A histidine on a helix marks our site on the target, an endonuclease domain-containing protein from Pseudomonadota. The same face offers lysines, a tyrosine and a phenylalanine near the N-terminus. Every structure and outcome here is computed, and none comes from an assay.

Here is the target: MGFLKYEKRLTTLARANRKAPTPAENLLWQKVLRSRQFDGHKFHRQKPIGPYVVDFYCAELKLVIEVDGDSHAEQAEYDAQRTAFLGSHGLHVLRYANRDILNNLPSVFEHLQTQLETP

And here is our starting nanobody: QVQLVESGGGLVQAGDSLRLSCAASGRTSSLWVQGWFRQALGKEREFVAVIRLGDGNTYYTDSVKGRFTISRDNAKNTVYLQMNSLKPEDTAVYYCARGLPTDGDDPGDPSEYWYWGQGTQVTVSS

Structure prediction before any mutation:
Amino acid sequence: MGFLKYEKRLTTLARANRKAPTPAENLLWQKVLRSRQFDGHKFHRQKPIGPYVVDFYCAELKLVIEVDGDSHAEQAEYDAQRTAFLGSHGLHVLRYANRDILNNLPSVFEHLQTQLETP
Amino acid sequence: QVQLVESGGGLVQAGDSLRLSCAASGRTSSLWVQGWFRQALGKEREFVAVIRLGDGNTYYTDSVKGRFTISRDNAKNTVYLQMNSLKPEDTAVYYCARGLPTDGDDPGDPSEYWYWGQGTQVTVSS
């Protein structure tokens, strides 16, 4: 059960701002994150947090995972503002390149596992 | 670090009222959702009520609607639960929780909450 009355406008804005999942995002979701398959943790896709919609989010780990494409100067400033906002709320942000997910998912998975071992 | 400290619990009779407080330390944000779960002896922790600090939107479990009112005082970083017409079945340890559930999430799922208080006992005798 959600806050349907409160979230209706924000949910509409988040949906309007969401892009279709990239192949990398879909691969990470299907093979690693969905259905509590990563150590029993519940991940959300396209989670609205304030003015942003993050690629993946886990409340238990206080974790955001972002799948990044190529960076440009304009994207770098927006990403910095986004990361600062998320960090100001206590979220840990991990970023993985599209290429690493598509071509080296085992290394991405191993890196993500190390994040569970840190207190 | 956010710490949540509950107060206001106690022993009361059926029909009485009681007000719980949950004071949060640390920086506040309009994004936080804060409220109450409760756990009766031998039972699983269950959702009671939550309020989003930014707009005051509330959500209640069905068994407390009309009897309990959740409110906030953002200047004091505190959330209150006014419990009227108390029944013996309201007897439980009441835990304050704070997290970021949004539309599409289940606000009654404890895994959506980041911070938990130590709990305060409410006992309602018949």

Numbering runs sequentially along each chain, without an antibody scheme. The binder's CDR1 loop meets that histidine, His89, while CDR3 reaches across target Lys42, His44, Lys47, Tyr57 and Lys62. We compare each mutant with the best design so far, the parent sequence.

If we make T102V + E112K, binding is predicted to be far poorer. In the parent, binder Thr102 hydrogen-bonds to target Lys47, and binder Glu112 pairs with target Lys42 and hydrogen-bonds to His44. The mutant cannot be placed reliably, so we can only infer that losing a hydroxyl, setting lysine against lysine, or both, does the damage.

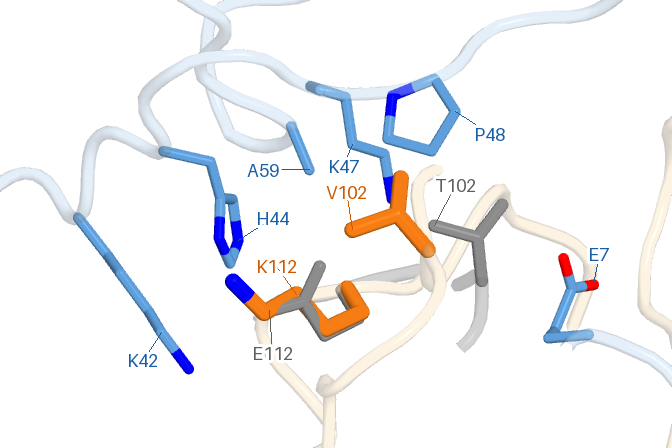
T102V + E112K overlaid on the parent pose, with old side chains gray, new ones orange, and target residues including Lys42, His44 and Lys47 blue. In every panel, a dashed line is a polar contact in that particular model; a bond that most other predictions lack is treated as absent in the text.

Per the model, S111P + E112V probably lowers affinity sharply. Binder Ser111 normally rests against target Glu60, but again no trustworthy pose emerges. Proline may distort the loop, and valine cannot replace the salt bridge to target Lys42.

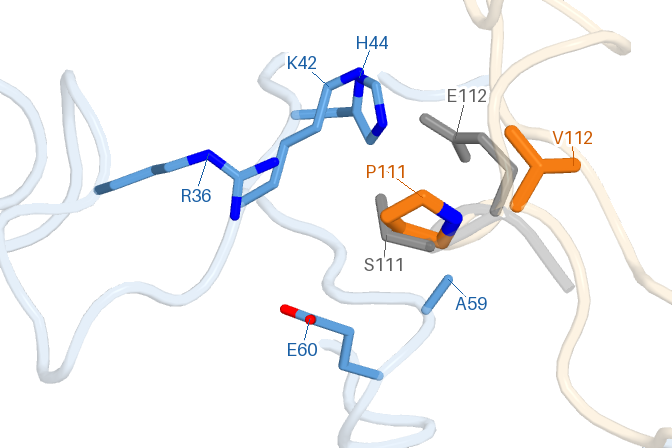
S111P + E112V overlaid on the parent pose, near target Lys42, His44 and Glu60.

Checked in silico, R52Q + P101I looks like an upgrade. Binder Arg52 has no lasting contact, whereas glutamine grazes target Leu4. Isoleucine packs against target Phe3, which proline only brushes. Binder Asp109 also gains a salt bridge to target Arg36, though binder Tyr115 leaves target Lys62. Better hydrophobic cover for the phenylalanine may help, but we cannot separate the substitutions. Both enter the parent sequence.

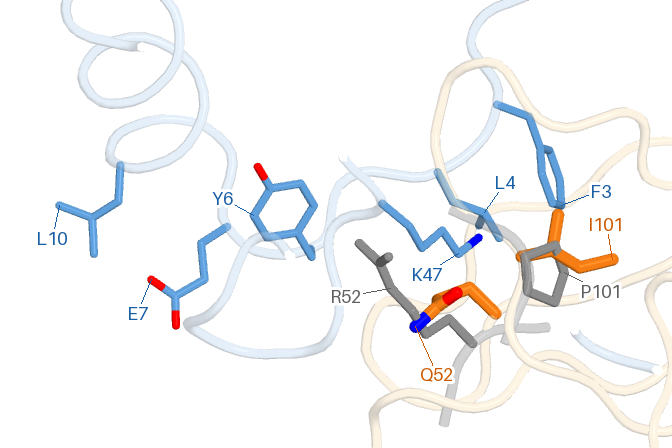
R52Q + P101I beside target Phe3, Leu4 and Lys47.

Predicted affinity following I101W + W114Q turns out much higher. Binder Trp101 keeps the contact with target Phe3. At binder position 114, glutamine preserves the hydrogen bond to target Tyr57 and gives up packing against Gly90 and Leu91. It now hydrogen-bonds to the backbone of His89 and, through its own backbone, to Lys62. Binder Ser29 and Trp32 settle against that histidine, while binder Asp105 loses its bond to target His44. A slimmer, polar residue at 114 may let the loops seat better. We carry both substitutions forward.

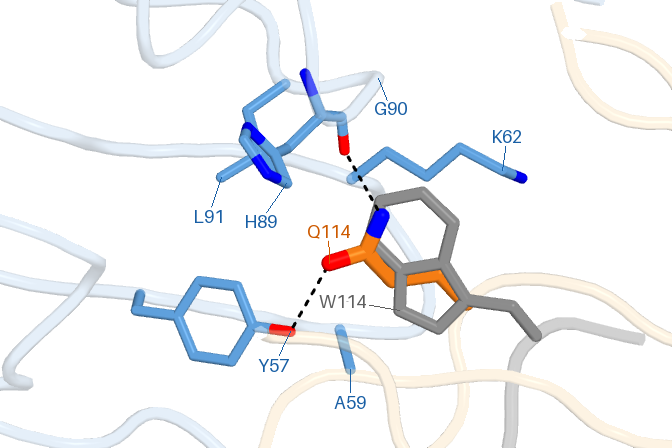
W114Q among target Tyr57, Lys62 and His89.

If L100T + Y113T is made on this new parent, modelled binding is far poorer. Binder Thr100 keeps the backbone bond to target Lys47 and adds a hydrogen bond to Tyr57, but loses leucine's packing against Ile49 and His89. Binder position 113 stays peripheral. The polar contact seems a poor trade for hydrophobic packing.

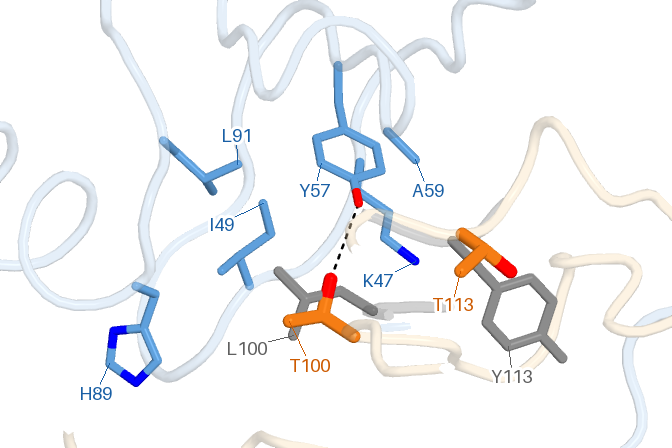
L100T + Y113T with target Lys47, Ile49, Tyr57 and His89.

The model says V33T + Q114W probably cuts affinity severely. Neither residue at binder position 33 holds a contact. Restoring Trp114 sacrifices the backbone-mediated bonds to target Lys62 and His89, the pose moves, and binder Ser29 and Trp32 lose their packing against the histidine. Tryptophan's bulk is the likelier cause.

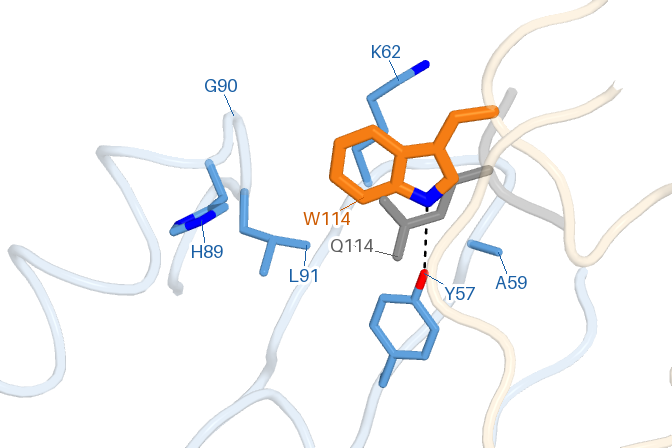
Q114W beside target Tyr57, Lys62 and His89.

In silico, W32L + Q52Y looks like a major downgrade. Leucine loses binder Trp32's contact with target His89, and tyrosine loses a faint touch on target Gly2. Binder Gln114 also lets go of its hydrogen bond to target Tyr57. Perhaps leucine is too small to reach the histidine.

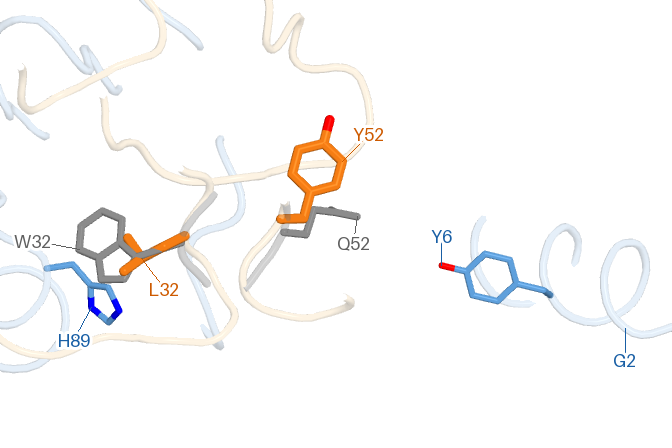
W32L + Q52Y with target Gly2, Tyr6 and His89.

Computed affinity after D103N + Y115K comes out far lower. In the current parent, binder Asp103 skims target Phe3, Thr11 and Arg15, and binder Tyr115 again lies against target Lys62. The mutant has no dependable pose, so repulsion between the lysines remains a guess.

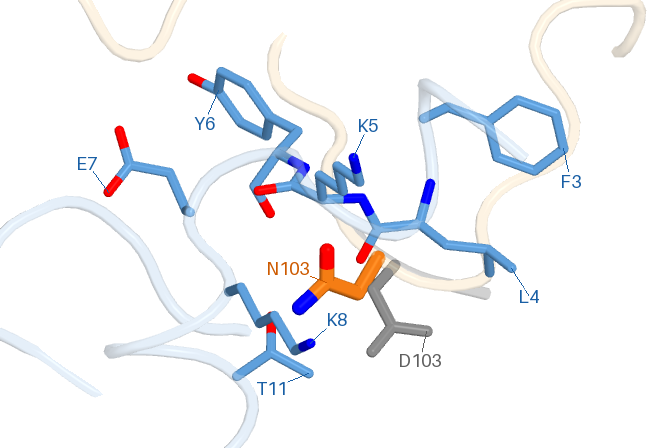
D103N overlaid on the parent pose, near target Phe3, Tyr6 and Thr11.

If we make Q52Y + N57K, binding is expected to be comparable. Both original CDR2 residues merely brush target Gly2, and neither replacement finds a stable partner. The parent sequence stays. This tolerance of tyrosine points toward W32L as the problem in the earlier pair.

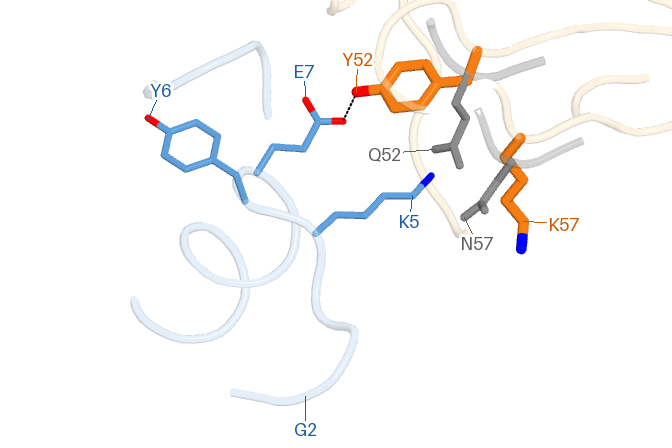
Q52Y + N57K near target Gly2, Lys5 and Tyr6.

According to the model, D103L + Y115M probably weakens binding greatly. Binder Leu103 gains packing against target Thr11, but Met115 hardly reaches target Lys62. The cost may lie in removing the acid near target Arg15, the ring against the lysine, or both.

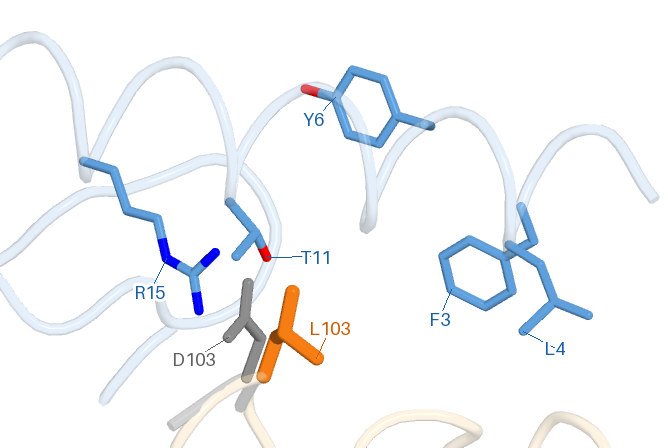
D103L beside target Phe3, Thr11 and Arg15.

Tested computationally, S30W + S111Y looks like a downgrade. Binder Trp30 packs against target Leu4 and Glu7, where serine scarcely touches. Binder Tyr111 lies against target Arg36, Lys42 and Glu60, but lacks serine's hydrogen bonds to Arg36 and Glu60. Extra packing apparently cannot repay those bonds on a charged patch.

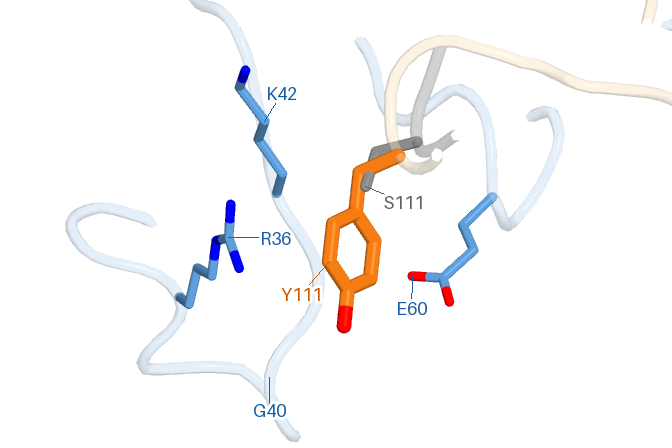
S111Y among target Arg36, Lys42 and Glu60.

Predicted affinity following W32L + E112L turns out much lower. Binder Leu32 again misses target His89. Binder Leu112 touches target His44, without glutamate's hydrogen bond to it or the salt bridge to Lys42. The nanobody shifts, and its Asp109 parts from target Arg36. Both loops plausibly lose an anchor.

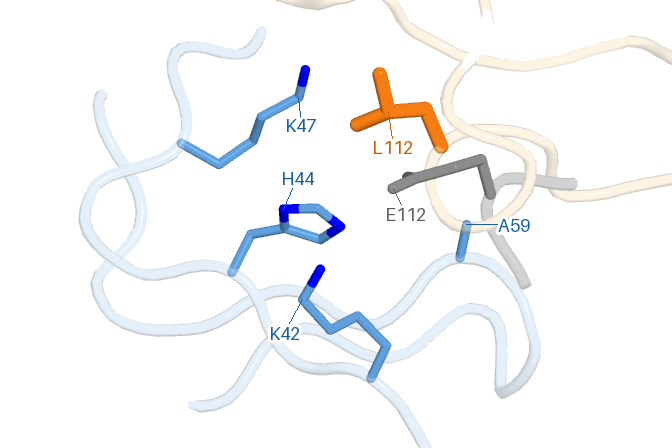
E112L beside target Lys42, His44 and Lys47.

If Q52Y + Q114W is made, computed binding is far poorer. Binder Tyr52 now reaches target Tyr6, but Trp114 again forfeits glutamine's backbone-mediated bonds, the pose changes, and CDR1 loses packing against target Ile49 and His89. Seeing this with a different partner substitution strengthens the case for glutamine.

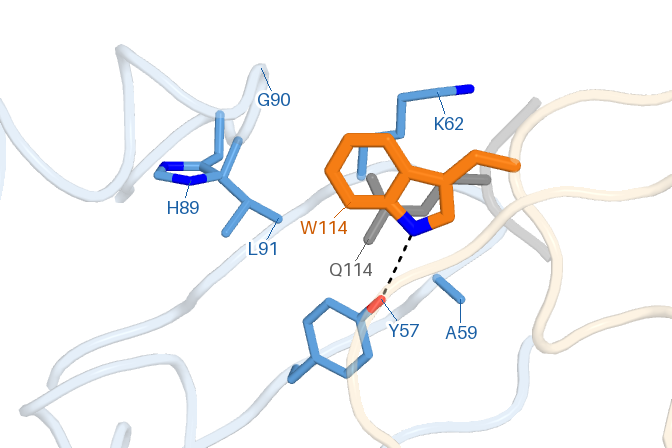
Q114W with target Tyr57, His89, Gly90 and Leu91.

Per the model, W32E + Q114L probably reduces affinity steeply. Binder Glu32 only grazes target His89, and binder Ser29 loses its hold there. Binder Leu114 keeps the backbone bond to target Lys62, but cannot hydrogen-bond to Tyr57 or the His89 backbone. Being smaller than tryptophan may not be enough at 114, though the change at 32 clouds that reading.

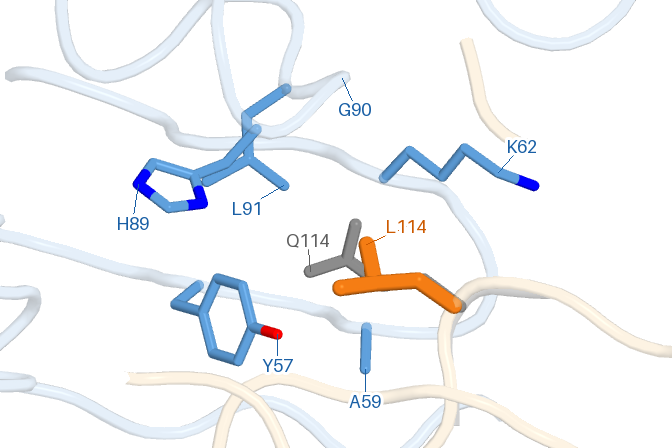
Q114L among target Tyr57, Ala59, Lys62 and His89.

Checked in silico, Q52W + D103K looks like a step down. Binder Trp52 gains packing against target Tyr6, while Lys103 swaps aspartate's light contacts for others at target Glu7 and Leu10. Binder Ser29 loses packing against target His89. These contacts do not clearly explain the decline.

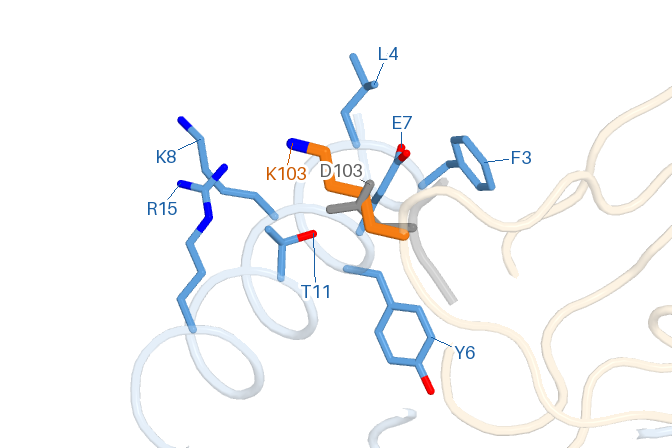
D103K near target Glu7, Thr11 and Arg15.

Our best design therefore carries R52Q + P101W + W114Q, with a confidently modelled interface and far better predicted binding than the start.

Its sequence is: QVQLVESGGGLVQAGDSLRLSCAASGRTSSLWVQGWFRQALGKEREFVAVIQLGDGNTYYTDSVKGRFTISRDNAKNTVYLQMNSLKPEDTAVYYCARGLWTDGDDPGDPSEYQYWGQGTQVTVSS

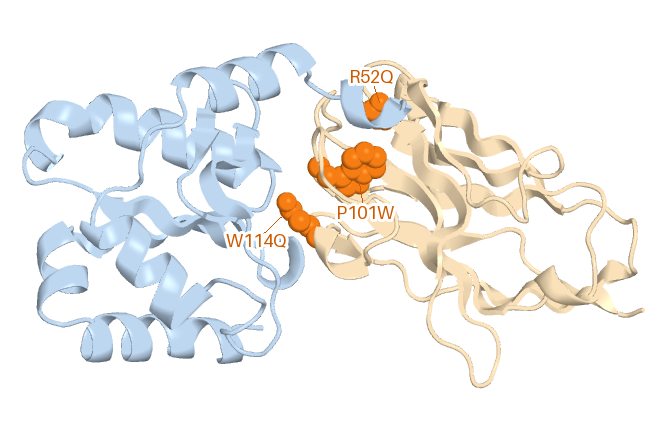
The final complex, with the target pale blue, the binder pale orange, and side chains that differ from the start as orange spheres.

So what does this target want? Since the substitutions come in pairs, each single-position preference is an inference. Around target His89 and Ile49, the predictions favor a hydrogen bond from binder Ser29 and nonpolar packing from Leu31, Trp32 and Leu100. They favor glutamine at binder position 114, whose amide can link target Tyr57 and the His89 backbone. They also favor a large hydrophobic residue at binder position 101 against target Phe3, and tyrosine at 115 along target Lys62.

Facing target Arg36, Lys42, His44 and Lys47, the predictions favor acids at binder positions 105, 109 and 112, with a small hydroxyl at 111. Binder Asp103 is safest kept, while 52 and 57 appear more permissive. They disfavor removing the charge at 112, putting tryptophan or leucine at 114, stripping the packing from the target's His89, and adding bulk at the expense of hydrogen bonds.